Scientist: The target is a bacterial HTH arsR-type domain-containing protein: MNENQIETALIKLFGSTSRARILLFLFQNPQQSYYQREIMFEAGLSLQAAQRELKNLCVLGIIQKQETKSRVYYHINQTSPYYEPLKQISQVVEMDHDSGK

The starting nanobody, numbered sequentially along its chain, is: QVQLQESGGGLVMTGGSLRLSCAVSGRTSSLKGVAWFRQAPGKEREFVSGMALLFGTTYSADSVKDRFTISRDKTKNTVYLQMNSLKPEDTAVYYCAAALEGGSILEGRAEGFDYWGQGTQVTVSS

In silico complex, binder last:
């Protein structure tokens, strides 16, 4: 299955293009924090789609918004009970585990 | 590690076209973005065009966005820069660069890129 087919499957699994893409992007580097604009660009989403889904993921506790005096970031909540399951789901798309045995 | 090798540079007339290639090899699965930078004599490196690799989203500097297009061939692990309607001010050494972290393309700063090629000269004559 090529990358487009894998992305399509995850869109259907999650029921949302924006959700699938944001999660796939963030789980590439789970310790990294990002501005909304960076997430929007990397995931290839419109402003409205990115804002809506970031809010939804925050409500679910899957990601956290971090505010400082001058900056707003988003990052994965590694204490979420969904962290390890979602990490493993994201790794299916990468196909870089011991598949060549 | 990651190795980047540019090719396709040369001398071209004003109004002409040129396609640069960047062969990417080594541990490529860790890369999050690839971009082209250029540096004219006496100037700092400047961002030209980049691609966020996960979904293939592209971004180009305003000065080139109507004339230059970044693309890739995943089967060859190669990134291209198609340059059309070339002008003398496009004369520079063009560098391919790759980033380990997301976000580097939109910021467009050389400091956000972890691997660099050796560069290929593009000269646009009148």
């Amino acid at each position: 299955m090529n990358e487009n087919q894998i992305e399509t499957a995850l869109i259907k699994l999650f029921g949302s293009t924006s959700r699938a893409r944001i999660l796939l992007f963030l789980f590439q580097n789970p310790q990294q924090s990002y501005y909304q604009r960076e997430i929007m660009f990397e995931a290839g989403l419109s402003l409205q789609a990115a804002q809506r889904e970031l809010k939804n993921l925050c409500v679910l506790g899957i990601i956290q918004k971090q505010e400082t005096k001058s900056r707003v970031y988003y990052h994965i909540n590694q204490t979420s009970p969904y962290y390890e399951p979602l990490k493993q789901i994201s790794q299916v798309v990468e196909m870089d585990h011991d598949s060549g045995k | 590690q990651v190795q980047l090798q540019e090719s396709g540079g040369g001398l071209v007339m004003t109004g002409g076209s040129l396609r640069l290639s960047c062969a990417v090899s080594g541990r490529t699965s860790s890369l999050k973005g690839v971009a082209w930078f250029r540096q004219a004599p006496g100037k700092e490196r400047e961002f030209v065009s980049g691609m966020a690799l996960l979904f293939g989203t592209t971004y180009s500097a305003d000065s080139v966005k109507d004339r230059f297009t970044i693309s890739r061939d995943k089967t060859k692990n190669t990134v291209y820069l198609q340059m059309n309607s070339l002008k003398p001010e496009d004369t520079a050494v063009y560098y391919c660069a790759a980033a380990l972290e997301g976000g580097s393309i939109l910021e467009g700063r050389a400091e956000g890129f972890d691997y660099w090629g050796q560069g290929t000269q593009v000269t646009v004559s009148s």

Colleague: All structures and binding effects here are computed, not measured.

Scientist: The first variant changes the binder's phenylalanine 55 to tryptophan in CDR2 and leucine 106 to tryptophan in CDR3. Phe55 contacts target Glu7, Arg21, Leu24 and Ala43; Leu106 contacts target Arg37 and Phe41. Do we lose affinity?

Colleague: Yes, predicted affinity falls sharply, and no reliable pose emerges. Either tryptophan may be too bulky.

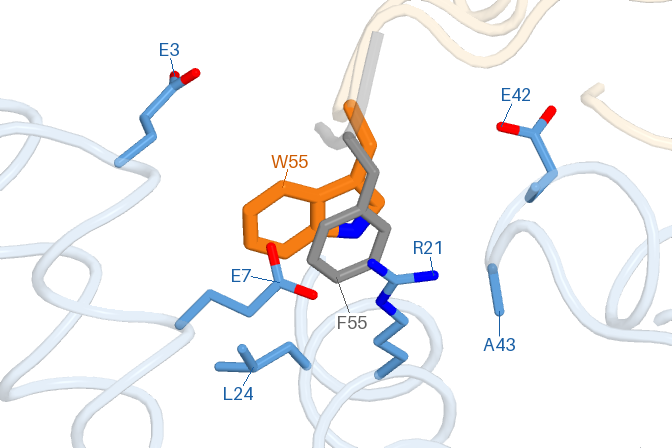
Phenylalanine 55 to tryptophan near target Arg21 and Leu24, with old side chains gray, new ones orange and target residues blue. Throughout, dashed lines are the polar contacts of just the one model drawn; a bond that most other predictions lack is treated as absent in the text.

Scientist: Binder Ala52, in CDR2, rests against target Phe41. Would alanine 52 to arginine, with phenylalanine 55 to glutamine, loosen the grip?

Colleague: Yes, the modelled grip loosens greatly, leaving the pose uncertain. Both put polar groups into largely nonpolar contacts, so either could be responsible.

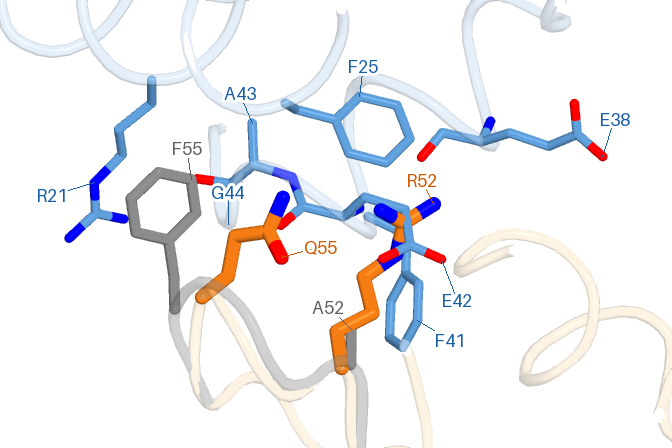
Alanine 52 to arginine and phenylalanine 55 to glutamine, overlaid on the earlier pose near target Arg21 and Phe41.

Scientist: Binder Leu54, in CDR2, meets target Leu24, Phe25 and Gln28. Is leucine 54 to lysine a gain, a loss or neutral?

Colleague: A large predicted loss, without a dependable pose. This greasy patch probably offers nothing to compensate for burying a charge.

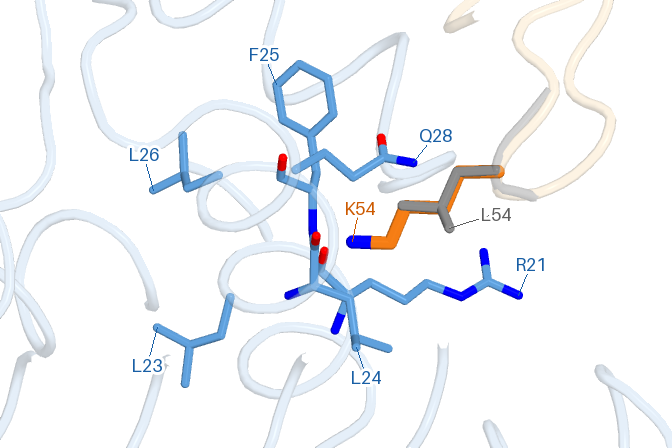
Leucine 54 to lysine, overlaid on the earlier pose near target Leu24, Phe25 and Gln28.

Scientist: If I drop leucine 54 to serine, at that same patch, do I miss a better binder?

Colleague: No, predicted binding declines steeply, and the placement is again unreliable. Serine is uncharged, but probably too small and polar to replace leucine's packing.

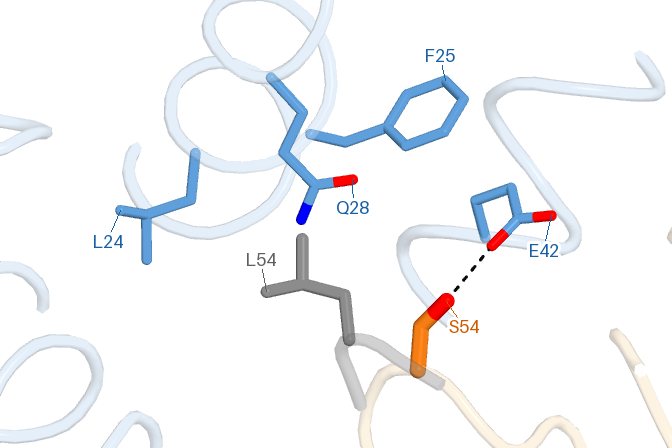
Leucine 54 to serine near target Leu24, Phe25 and Gln28.

Scientist: In CDR3, binder Gly102 grazes target Phe25, Tyr34 and Glu42, and binder Glu107 lies near target Glu38. Does glycine 102 to proline with glutamate 107 to proline beat the starting design?

Colleague: Yes, it is predicted to bind far better and becomes the best design so far. Pro102 settles against target Phe25, Gln28 and Asn29, while Pro107 only brushes Glu38. Added packing, a stiffer loop and relief of charge repulsion could all contribute.

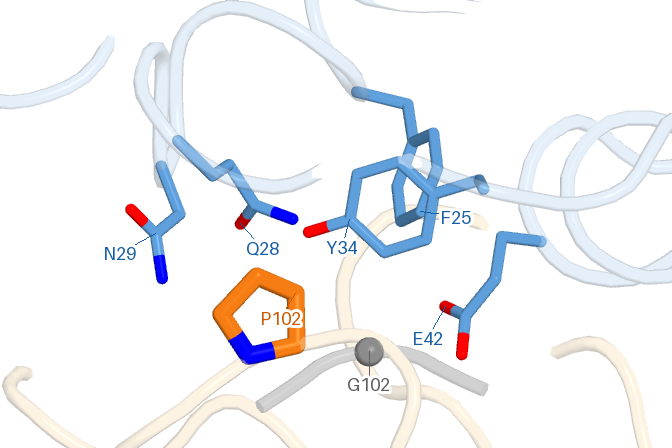
Glycine 102 to proline near target Phe25, Gln28 and Asn29.

Scientist: Building on that, categorise threonine 58 to arginine. This CDR2 threonine only skims target Phe41.

Colleague: Affinity-reducing, in the prediction. Arg58 also just skims Phe41, so the contacts don't explain it.

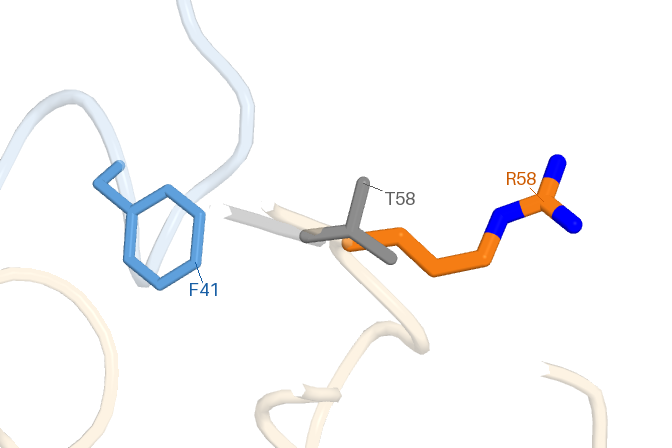
Threonine 58 to arginine near target Phe41.

Scientist: Next come serine 29 to tyrosine in CDR1, threonine 57 to leucine in CDR2 and serine 104 to lysine in CDR3. Ser29 has no steady partner, Thr57 touches target Phe41 and hydrogen-bonds to its backbone, and Ser104 grazes target Glu42. Do we lose affinity?

Colleague: Yes, computed affinity drops heavily. Leu57 meets target Ala43 instead, the other two make only glancing contacts, and binder Lys32, Leu54 and Ile105 each lose a contact. Leucine's side chain cannot hydrogen-bond, which may matter, but its effect isn't isolated.

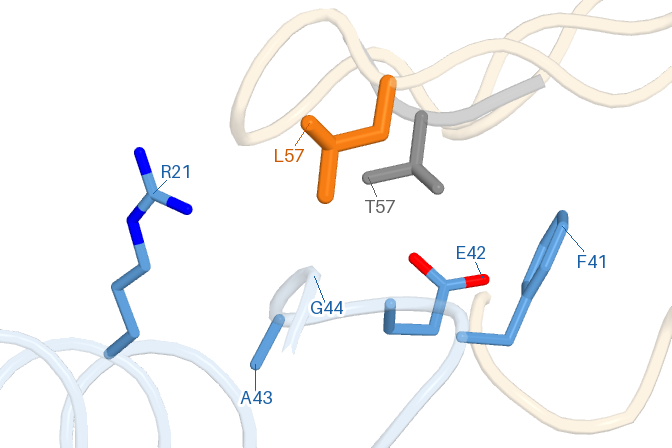
Threonine 57 to leucine near target Phe41 and Ala43.

Scientist: Would threonine 57 to serine alone, at that Phe41 contact, loosen the grip?

Colleague: No, the predicted grip tightens, making this the best design so far. Ser57 keeps both the packing and the backbone hydrogen bond. Shedding a methyl may ease the fit, though the contacts show no difference.

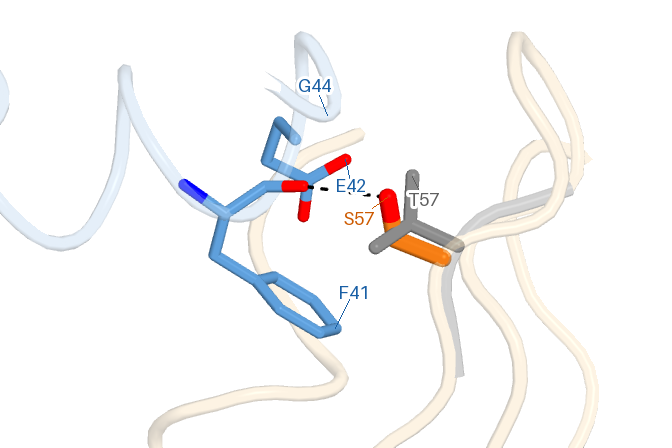
Threonine 57 to serine near target Phe41 and Gly44.

Scientist: In CDR3, Glu101 hydrogen-bonds to target Asn29, Gly103's backbone bonds to target Glu42, and Ile105 touches target Phe41. How would you label glutamate 101 to lysine, glycine 103 to valine and isoleucine 105 to valine together?

Colleague: A predicted gain, and we carry all three forward. Lys101 has no steady partner, and Val105 stays against Phe41. Val103 keeps the backbone bond and adds packing with target Tyr34, Glu38 and Glu42, plausibly filling space glycine left empty, though credit can't be assigned. Binder Ser57 gains a bond to target Gly44's backbone, Pro102 trades target Gln28 and Asn29 for Tyr34, and Leu54 loses target Leu24.

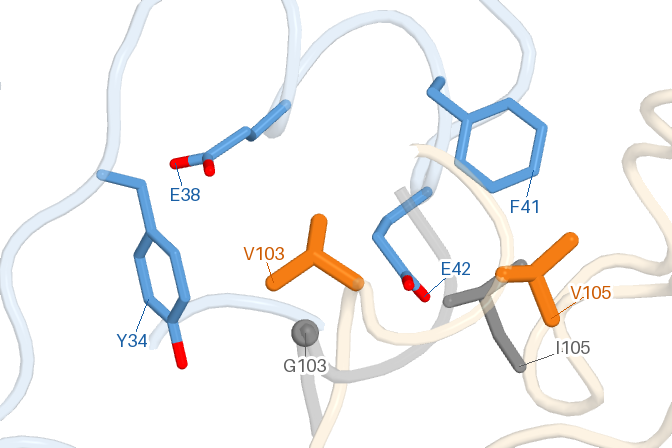
Glycine 103 to valine and isoleucine 105 to valine near target Tyr34, Glu38, Phe41 and Glu42.

Scientist: I'm tempted to skip alanine 52 to serine, where alanine meets target Phe41. Would I miss a better binder?

Colleague: No, predicted binding declines. Ser52 keeps Phe41 and hydrogen-bonds to target Glu42, but binder Ser57 loses its Gly44 bond and Val103 its Tyr34 contact. A new hydrogen bond may not repay disturbing its neighbours.

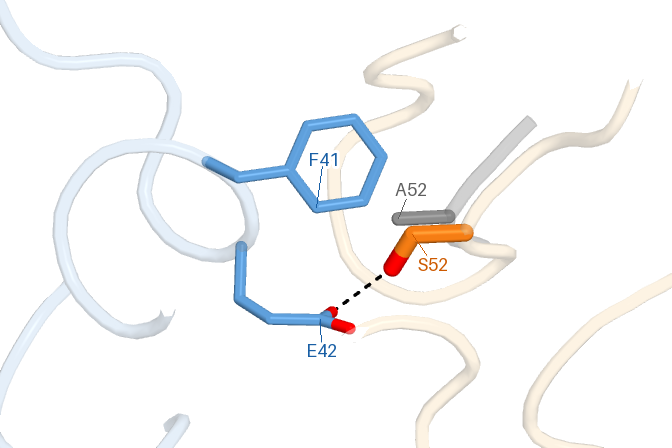
Alanine 52 to serine near target Phe41 and Glu42.

Scientist: Binder Leu54 now contacts target Phe25 and Gln28, and Pro102 contacts target Phe25 and Tyr34. Does leucine 54 to threonine with proline 102 to leucine improve on the best design so far?

Colleague: No, it is predicted to be far poorer, with no trustworthy pose. Both alter the packing around Phe25, and their effects can't be separated.

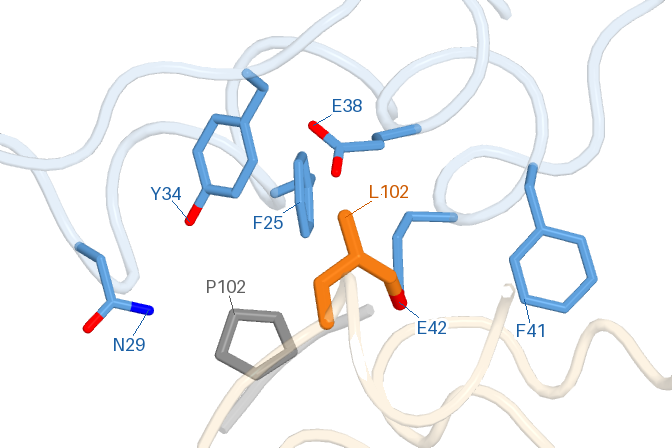
Proline 102 to leucine near target Phe25 and Tyr34.

Scientist: Categorise serine 29 to asparagine with leucine 54 to tryptophan. Binder Ser29 now touches target Asp98, while Leu54 covers Phe25 and Gln28.

Colleague: Strongly affinity-reducing, as modelled. Asn29 only grazes Asp98, and Trp54 meets target Gln28 and Val93 but misses Phe25. Binder Lys32 and Pro102 gain contacts, while Ser57 loses its Gly44 bond. Tryptophan may be too large for leucine's place, though asparagine could contribute.

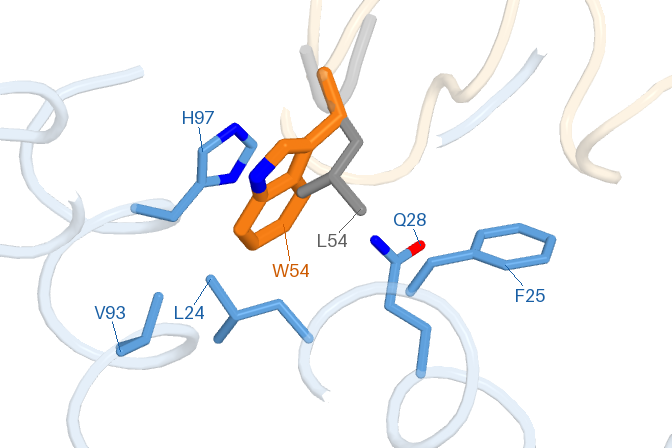
Leucine 54 to tryptophan near target Phe25, Gln28 and Val93.

Scientist: With leucine 54 to valine alone, at the same contact, do we lose affinity?

Colleague: Yes, predicted affinity falls sharply. Val54 only brushes target Glu3 and Gln28, and Ser57's Gly44 bond disappears. Being hydrophobic seems insufficient without leucine's reach and shape.

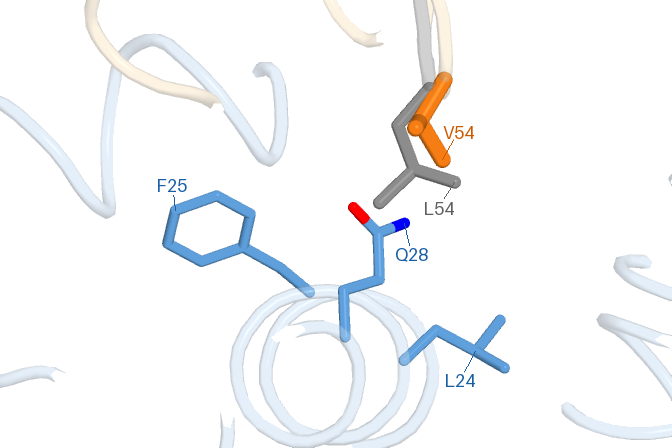
Leucine 54 to valine near target Leu24, Phe25 and Gln28.

Scientist: Take proline 102 to glycine, valine 103 to glycine and valine 105 to isoleucine. Between them, the present residues cover target Phe25, Tyr34, Glu38, Phe41 and Glu42. Would the grip loosen?

Colleague: Yes, the computed grip loosens. Both glycines make only faint contacts. Ile105 keeps Phe41, and it and binder Ser104 bond to Glu42, apparently without making up for lost packing and a floppier loop.

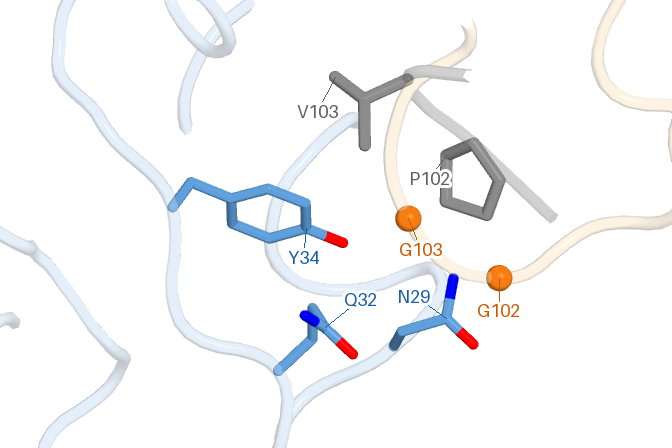
Proline 102 to glycine and valine 103 to glycine near target Asn29 and Tyr34, with the old binder overlaid on the new pose.

Scientist: Binder Leu106 lies against target Arg37, Glu38 and Phe41. Is leucine 106 to phenylalanine a gain, a loss or neutral?

Colleague: A large predicted loss. Phe106 holds no steady contact. Binder Ser104 moves onto target Glu38 and Phe41, while Pro102 and Val103 lose Tyr34 and Ser57 loses Gly44. The ring probably doesn't fit, displacing the loop.

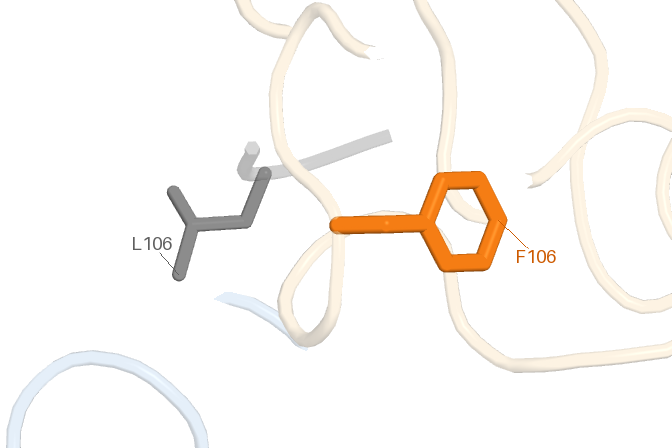
Leucine 106 to phenylalanine, with the old binder overlaid on the new pose and no target residue close enough to draw.

Scientist: Would omitting alanine 52 to glutamate, at the contact with target Phe41, cost me a better binder?

Colleague: No, predicted binding declines steeply, and the pose is uncertain. A longer, charged side chain probably crowds Phe41 and repels target Glu42.

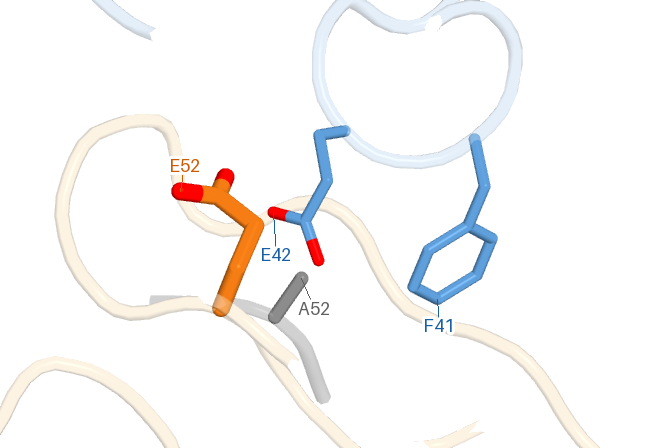
Alanine 52 to glutamate near target Phe41 and Glu42.

Scientist: Consider alanine 52 to serine, proline 102 to methionine and valine 103 to glycine. Ala52 meets target Phe41, Pro102 meets Phe25 and Tyr34, and Val103 meets Tyr34, Glu38 and Glu42. Is this a better binder?

Colleague: No, it is predicted to be poorer. Ser52 again bonds to Glu42, Met102 contacts Phe25, Gln28 and Glu42, and Gly103 retains only its backbone bond. Losing the Tyr34 packing and Ser57's Gly44 bond may matter, but Ser52 is already unfavorable alone, so the other substitutions are hard to judge.

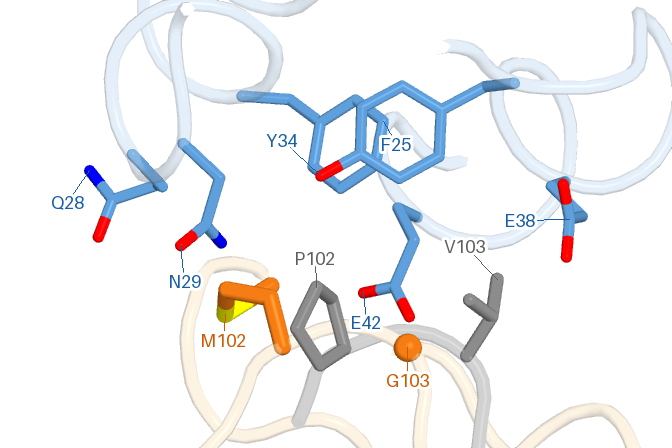
Proline 102 to methionine and valine 103 to glycine near target Phe25, Tyr34 and Glu42.

Scientist: Which design comes out best overall?

Colleague: The one carrying Ser57, Lys101, Pro102, Val103, Val105 and Pro107. It is predicted to bind far better than the start, with a confidently modelled interface: QVQLQESGGGLVMTGGSLRLSCAVSGRTSSLKGVAWFRQAPGKEREFVSGMALLFGSTYSADSVKDRFTISRDKTKNTVYLQMNSLKPEDTAVYYCAAALKPVSVLPGRAEGFDYWGQGTQVTVSS

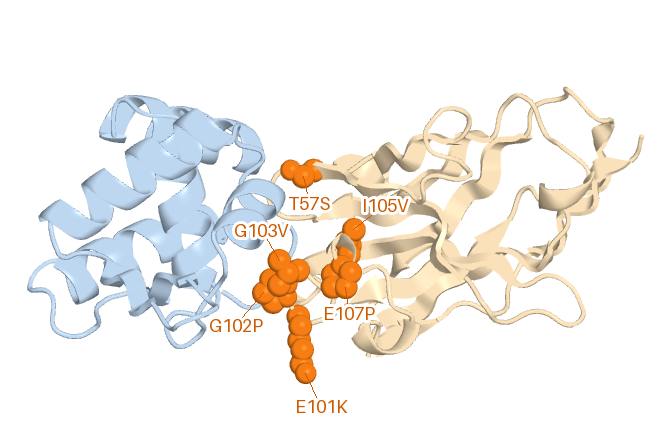
The final complex, with target pale blue, binder pale orange and side chains that differ from the start as orange spheres.

Scientist: What does this target want from a binder?

Colleague: The predictions favor closely fitted, mostly nonpolar side chains around two target aromatics. Phe41 is surrounded by binder Ala52, Ser57, Tyr59, Val105 and Leu106, and Phe25 by Leu54 and Pro102. They favor alanine at 52, leucine at 54 and 106, and a small hydroxyl at 57 to bond with the target's backbone.

Phenylalanine at 55, against target Arg21 and Leu24, proline at 102 and valine at 103, both against target Tyr34, and an uncharged residue at 107 near target Glu38 also look suitable, though these change only in combinations.

The predictions argue against polar or charged residues at 52 and 54, shortening 54, aromatic bulk at 106, arginine at 58, and glycines at 102 and 103 together.